Student: The target is a dinitrogenase iron-molybdenum cofactor biosynthesis domain-containing protein from Flavobacteriia.

Target sequence: MQINLSIKTRFVLKLLEMKTIVAVTAQNRKTVFEHAGRCTNFLIYTINNNIIEHKKLLKLPKEESLHNVFHGNTKGSVLFDVDILLTRGIGNGAIQKLANHNVACYKIEETDPDKAIHKLINGTLEAVSPISHDKSGCNCDGNHHHHH

Starting minibinder: QSPRGAILMMIIRLLRFLKEKKKKGEKPSEELLEVVRILVRLFRELMPDSAAYPIDLYRIARYVGEEEIELDEEMKEFIKEFDYYGYYGYYDDQ

Here is the predicted structure of the unmutated complex.
């Protein structure tokens, strides 16, 4: 007979055993690209036990770019099978559409893909807000920015 | 291994698990929801300044319901506005 604490313990252990798949936009295969929607070359990292277990190149046909998938007739994308997408540039609408496909998209400043992954693992990767209206939307008195 | 990196990875793995349950038409049990709440609380405490990570809390809230997890008012506001903009496409011109 299993008790409730045993169920929670097994669930946490299951999460600890899972791998994380991270795609990085890298059109030139060397640096993080600034146009995720148009990108056709990605570095795919498999993270296991907080280390990089595997790194490979994914090349997509031009018609399978995120831009064409979200606006065209192409159904699905292999990018929807990753957990995280890292890029230096992407539109907020595309971030929302990726979230609806269960892909966390982070817009980052780091240009070295390997360094970005290490920072992600360590929790030090800086990312730009997908919604940043409280800073750039108004130079009004600070009272309007207080409500958050 | 840092606590911030550890909790982020746990949140991402949790999201994959929740996706699979939804795909099967299954709801998390109350026992699993208790784990979700603990992980969300840790995530909020360890990742307070990263505006990019509200998207992850948004995704959890979509899977389990906002009422099932603790969200501060700033996070509730980000989630509401992200739903609005994403649903209606206001940011889609990037």
């Amino acid at each position: 007979m299993q008790i409730n604490l045993s169920i929670k313990t097994r669930f946490v252990l299951k999460l600890l055993e899972m791998k994380t798949i991270v795609a990085v936009t890298a059109q030139n295969r060397k640096t993080v690209f600034e146009h995720a929607g148009r990108c056709t070359n990605f570095l795919i990292y498999t993270i296991n036990n907080n280390i990089i277990e595997h790194k490979k190149l994914l090349k997509l046909p031009k018609e399978e770019s995120l831009h064409n998938v979200f606006h065209g007739n192409t159904k699905g994308s292999v990018l929807f099978d990753v957990d995280i997408l890292l890029t230096r540039g992407i539109g907020n609408g595309a971030i929302q559409k990726l979230a609806n496909h269960n892909v966390a998209c982070y817009k980052i400043e780091e240009t070295d893909p390997d360094k970005a992954i290490h920072k992600l693992i360590n929790g030090t990767l800086e990312a730009v807000s997908p919604i940043s209206h409280d800073k750039s939307g108004c130079n009004c008195d600070g009272n309007h920015h207080h409500h958050h | 291994q840092s606590p911030r990196g550890a909790i982020l990875m746990m949140i991402i793995r949790l999201l994959r698990f929740l996706k699979e349950k939804k795909k099967k038409g299954e709801k998390p049990s109350e026992e699993l929801l208790e784990v979700v709440r603990i992980l969300v609380r840790l995530f909020r405490e360890l990742m307070p300044d990263s505006a990019a990570y509200p998207i992850d809390l948004y995704r959890i809230a979509r899977y389990v319901g906002e009422e099932e997890i603790e969200l501060d008012e700033e996070m509730k506001e980000f989630i509401k506005e992200f739903d609005y903009y994403g649903y209606y496409g206001y940011y889609d011109d990037q």

All structures and binding outcomes here are computed predictions, not measurements.

The first mutant is L32→Q/D56→L. Binder L32 rests on target F11, while D56 touches and hydrogen-bonds to target Y106. What happens?

Tutor: The pair is predicted to be advantageous and becomes the current lead. Q32 still meets F11, and L56 lightly brushes target I84, A104 and Y106. That largely nonpolar patch may suit leucine better than a charged aspartate, though neither replacement is tested alone.

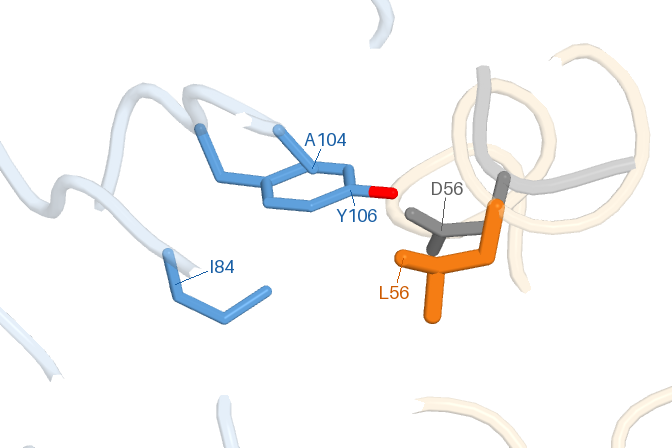
D56→L near target I84, A104 and Y106, with the old side chain gray, the new one orange and target residues blue. Only one of the repeated predictions is pictured each time, with dashes for its possible hydrogen bonds; the text counts only contacts that most of the models share.

Student: What about Y63→L/D93→Y? Binder Y63 hydrogen-bonds to target N102, and D93 forms a salt bridge with target K97.

Tutor: It scores level with the current lead, which stays. L63 only grazes N102, and Y93 lies against target A94. The new packing may offset the lost polar bonds, or those bonds may matter little.

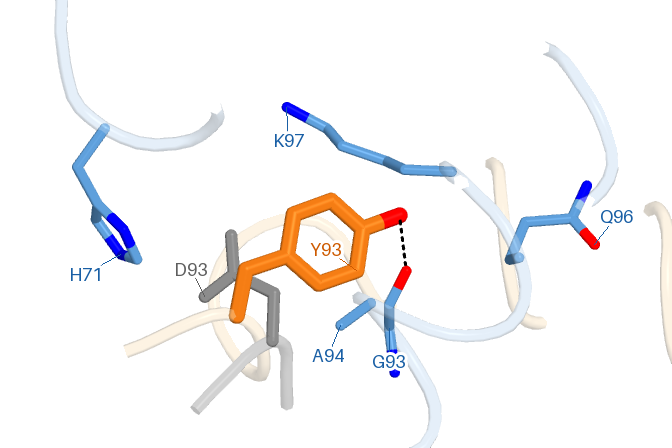
D93→Y beside target A94 and K97.

Student: In the binder's third helix, A52 touches target Y106 and bonds to it through the backbone, while R59 leans on target N102. How does A52→F/R59→I fare?

Tutor: The modelled interaction gets stronger, and both replacements are carried forward. F52 keeps the backbone bond and spreads across target Y106, L120, L125 and A127. I59 fits against target A99, N102 and A104. Broader nonpolar packing probably explains the gain, but the credit can't be divided.

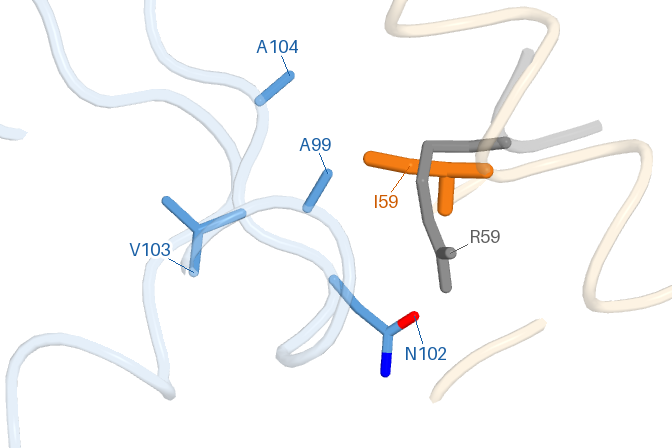
R59→I among target A99, N102 and A104.

Student: And E34→Q/Q94→Y? Binder E34 makes a salt bridge with target K8, and the terminal Q94 hydrogen-bonds to target R38.

Tutor: Both are predicted to be tolerated, without displacing the current lead. Q34 hydrogen-bonds to K8, which may substitute for the salt bridge, and Y94 trades R38 for contact with target I90.

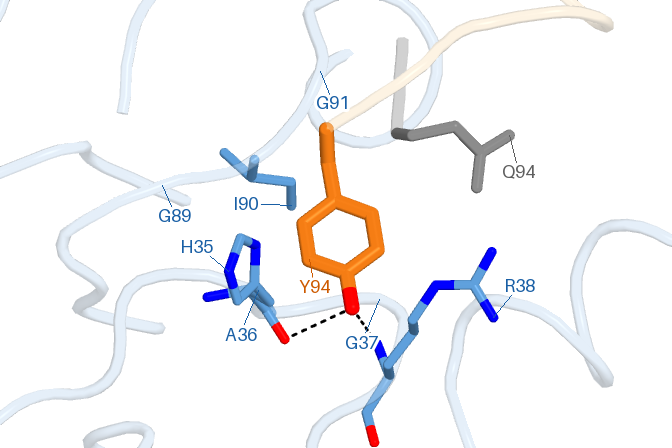
Q94→Y near target R38 and I90.

Student: Y84→N/Q94→H changes two binder residues that hydrogen-bond to target H147 and R38, respectively. What is the result?

Tutor: The calculation shows no real preference, so the current lead stands. Neither new residue holds a steady target contact. The old bonds may be dispensable, or offset as binder P54 and Y85 reach target I131 and Q96.

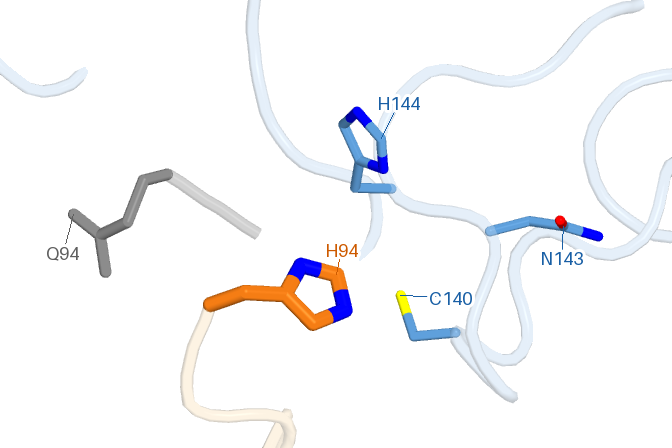
Q94→H near target C140, N143 and H144, with the old binder laid onto the new pose.

Student: In the binder's first helix, R16 touches target M18, bonds to the D81 backbone and forms a salt bridge with D83. Binder F78 sits on target P130 and I131. What does R16→K/F78→W do?

Tutor: The modelled interaction is about as strong, and the pair isn't kept. K16 preserves the salt bridge and bonds to the target K19 backbone instead. W78 retains both contacts and adds a hydrogen bond to the P130 backbone. Either positive side chain seems to suit D83.

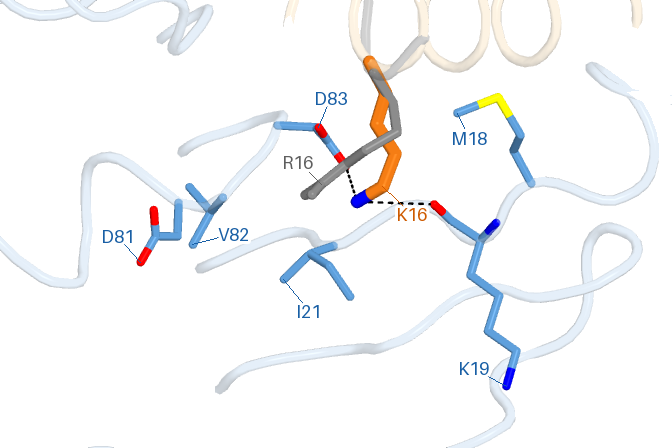
R16→K beside target M18, K19, D81 and D83.

Student: Take G5→L/R16→D. Binder G5 skims target I121, N122 and G123, and R16 is paired with target D83.

Tutor: This mutant is strongly disfavored by the calculation and is dropped. D16 puts a negative charge close to D83, so repulsion likely replaces attraction. L5 meets I121 and N122, but binder Q1 and S2 lose their bonds to the backbone there, so added bulk may contribute too.

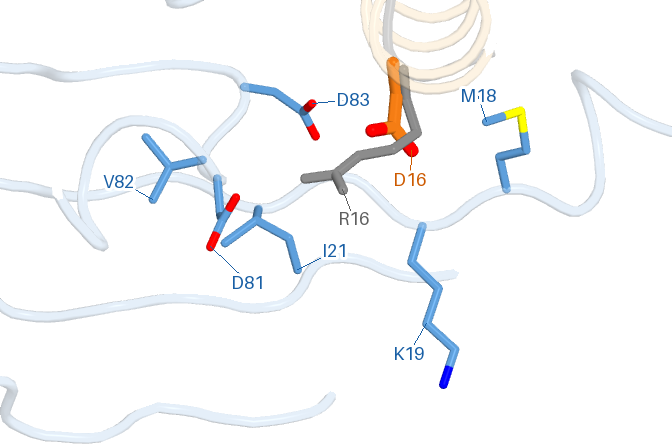
R16→D beside target M18 and D83.

Student: How about F17→Y/D93→Y? Binder F17 nestles among target F11, K14, L15 and M18, and D93 now touches target G91.

Tutor: The prediction is essentially unchanged, as is the current lead. Y17 keeps the same neighbors, presumably because the ring is preserved. Y93 reaches target F70, G93, A94 and K97, and the contacts don't explain why that brings no gain.

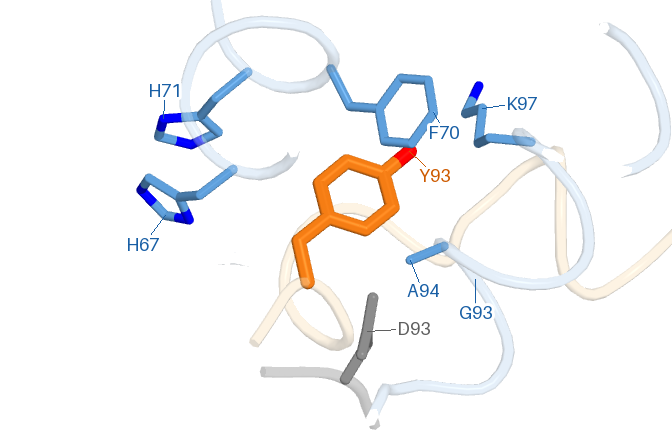
D93→Y near target F70, G93, A94 and K97, with the old binder laid onto the new pose.

Student: Binder L14 makes glancing contact with target F11 and L15, and A51 rests on target A127. Where does L14→Y/A51→G land?

Tutor: About even with the current lead, which remains. Y14 settles on F11, while G51 only brushes target Y106 and the loop from A127 to P130. Binder F17 loses target K14 and L15, so gains and losses may cancel.

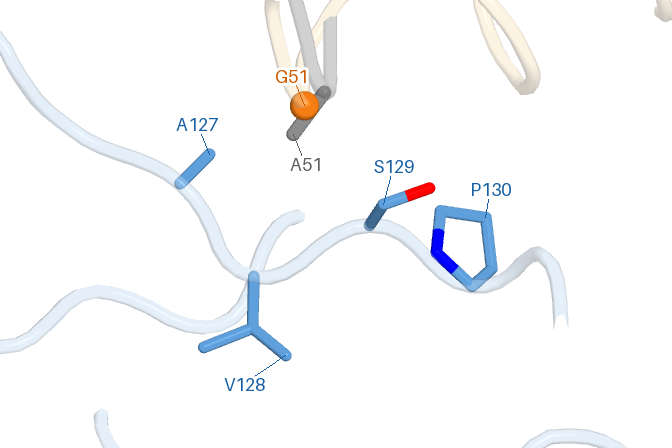
A51→G along target A127 to P130.

Student: What of R16→E/I59→A? Binder R16 has its salt bridge to target D83, and I59 covers target A99, N102 and A104.

Tutor: It is predicted to be damaging and is set aside. E16 brings like charges together at D83, and A59 has no lasting target contact. Repulsion would fit the aspartate mutant too, although lost packing at 59 could share the blame.

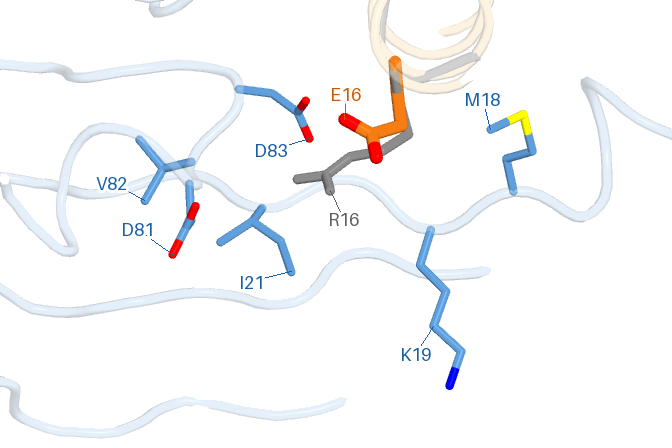
R16→E next to target M18 and D83.

Student: S2→L/I59→R alters that same isoleucine, plus binder S2, which hydrogen-bonds to the target N122 backbone. How does it compare?

Tutor: It scores below the current lead, so S2 and I59 stay. L2 finds no steady partner, and R59 keeps only target A99. Leucine's side chain cannot make serine's bond, and arginine seems to fit this patch less well than isoleucine. Either could account for the drop.

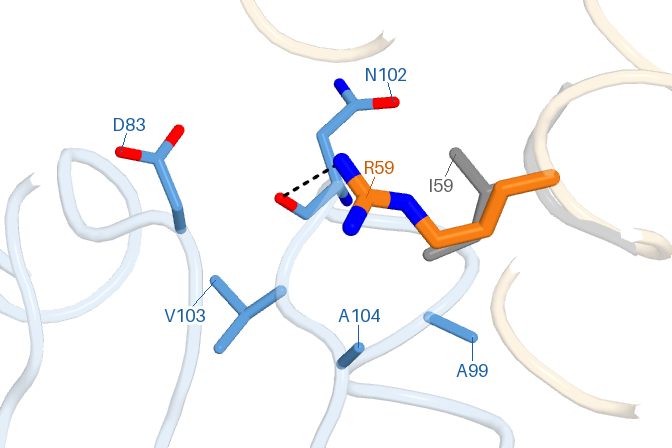
I59→R near target A99, N102 and A104.

Student: Binder M10 lies against target L15 and L16, and E31 against target I7. What follows from M10→H/E31→I?

Tutor: The mutant is predicted to be tolerated but isn't adopted. H10 holds only L16, while I31 touches both I7 and target K8, perhaps an even trade in packing.

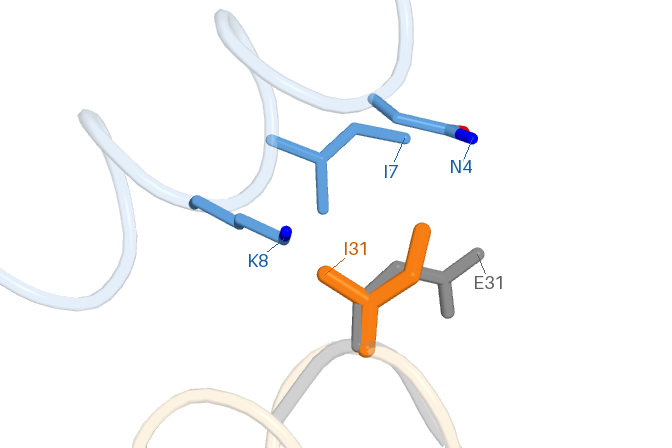
E31→I beside target N4, I7 and K8.

Student: And S2→N/F17→Y? Binder S2 bonds to the target N122 backbone, and F17 contacts target F11, K14, L15 and M18.

Tutor: The modelled interaction holds steady, leaving the current lead in place. N2 makes the same backbone bond and Y17 the same contacts, so each seems to preserve the chemistry its site uses.

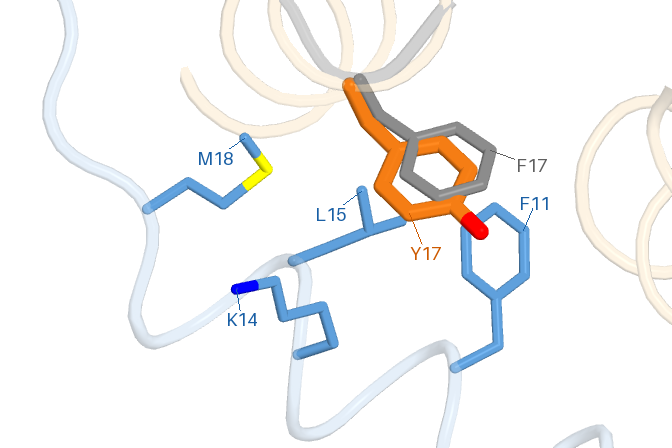
F17→Y among target F11, K14, L15 and M18.

Student: Consider E31→D/Y85→L. Binder E31 touches target I7, and Y85, in the fourth helix, touches target N92 and I131.

Tutor: The calculation rates it about equal, and neither replacement is kept. D31 retains I7 and adds a salt bridge with target K8, while L85 meets target N92, G93 and Q96. As at binder position 34, charge pairing with K8 appears to count for little.

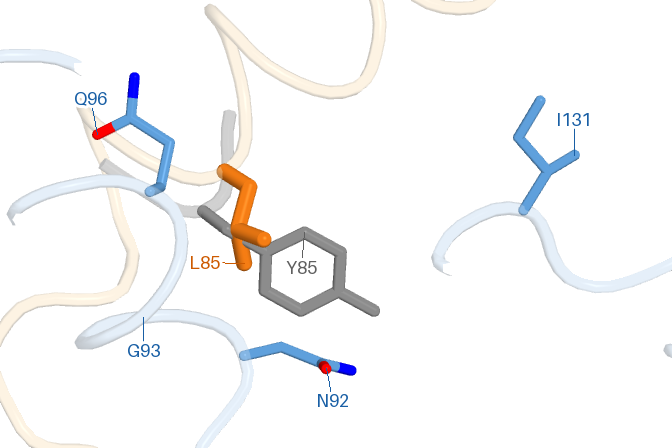
Y85→L near target N92, G93, Q96 and I131.

Student: E81→K/D93→I replaces two acidic binder residues, which contact target I131 and G91, respectively. What is predicted?

Tutor: Little difference, so the current lead continues. K81 still lies on I131, suggesting that this contact doesn't depend on charge. I93 reaches target F70, H71 and K97 without evident benefit.

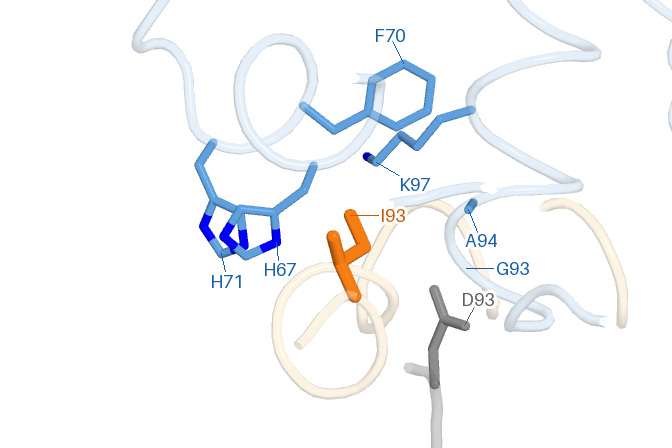
D93→I near target F70, H71 and K97, with the old binder laid onto the new pose.

Student: Binder A51 meets target A127, and Y63 both touches and hydrogen-bonds to target N102. How does A51→M/Y63→H do?

Tutor: It scores alongside the current lead and isn't carried forward. M51 extends along target A127, V128 and S129, while H63 touches N102 without the bond. Given the earlier glycine at 51 and leucine at 63, both positions look permissive.

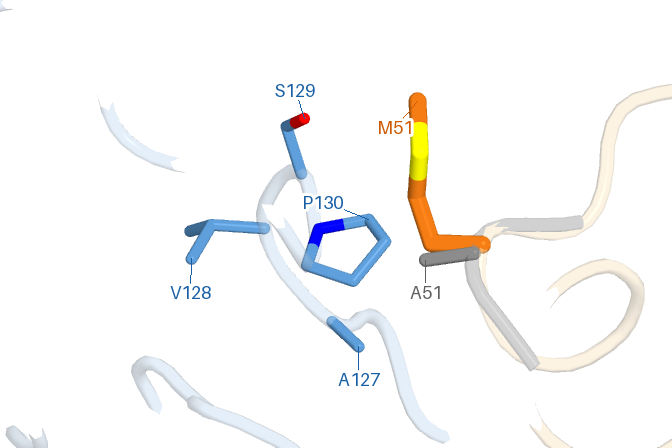
A51→M along target A127, V128 and S129.

Student: In the binder's tail, G89 grazes target G93, and Y90 leans on target F70 and H71. What about G89→D/Y90→D?

Tutor: The predicted effect is neutral, and the current lead is retained. D89 has no stable contact, and D90 merely skims target G91 and G93. The tail's aromatic packing may add little, though new contacts elsewhere could mask a loss.

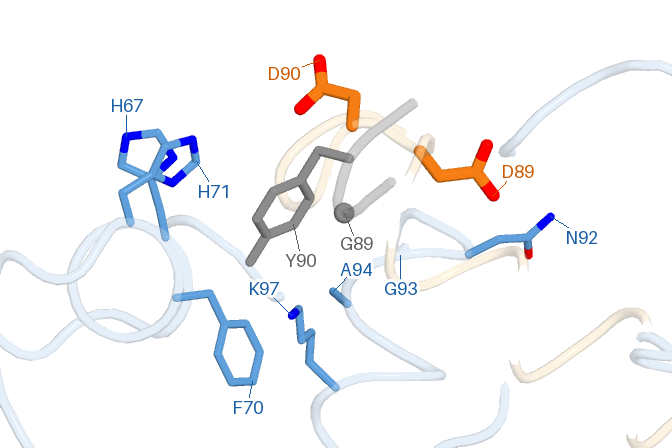
G89→D/Y90→D near target F70, H71 and G93.

Student: Binder R13 lies across target L15, L16, M18 and T20, and hydrogen-bonds to N50 and the L15 backbone. Binder Y91 has no regular target partner. What happens with R13→M/Y91→Q?

Tutor: It is predicted to be tolerated, with no change of lead. M13 keeps the packing without the hydrogen bonds, and Q91 stays unengaged. Arginine's long carbon chain may therefore matter more here than its charge.

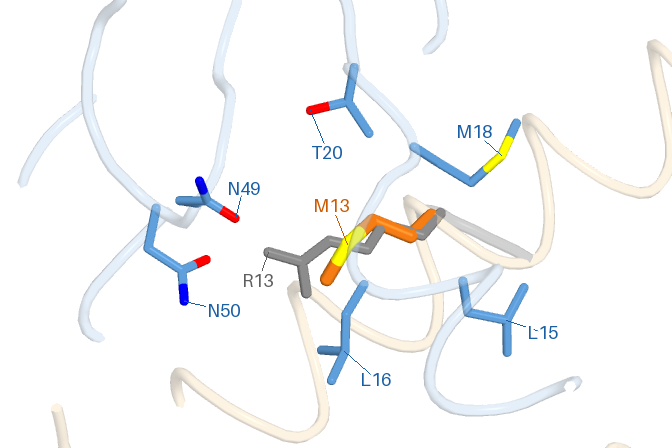
R13→M among target L15, L16, M18, T20 and N50.

Student: Which design comes out best overall?

Tutor: The one carrying L32→Q/A52→F/D56→L/R59→I. It scores far above the start, and its interface is predicted with confidence.

Its sequence: QSPRGAILMMIIRLLRFLKEKKKKGEKPSEEQLEVVRILVRLFRELMPDSAFYPILLYIIARYVGEEEIELDEEMKEFIKEFDYYGYYGYYDDQ

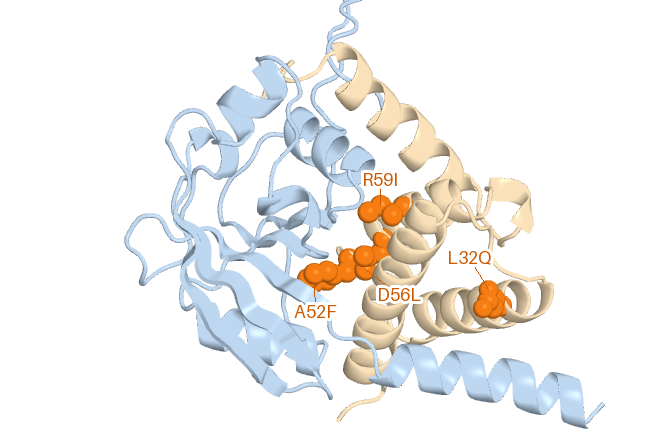
The whole final complex, with the target pale blue, the binder pale orange and side chains that differ from the start as orange spheres.

Student: So what does this target want from a binder?

Tutor: The predictions favor a nonpolar face on the binder's third helix: phenylalanine at 52 against target Y106, L120, L125 and A127, leucine at 56 by target A104, and isoleucine at 59 against target A99, N102 and A104. They also favor arginine or lysine at binder position 16, opposite target D83. Because the replacements come in pairs, each single-position preference is an inference.

Supporting contacts persist when the binder has a hydrogen-bonding serine or asparagine at 2, a long side chain at 13, and an aromatic ring at 17. Glutamine at 32 keeps the contact with target F11. Binder positions 31, 34, 51 and 63 and the tail accept changes with little predicted effect.

The features to avoid are those of the disfavored mutants: above all an acidic residue at 16, then alanine or arginine at 59, and possibly leucine at 2 or 5, where the binder's N-terminus hydrogen-bonds to the target backbone.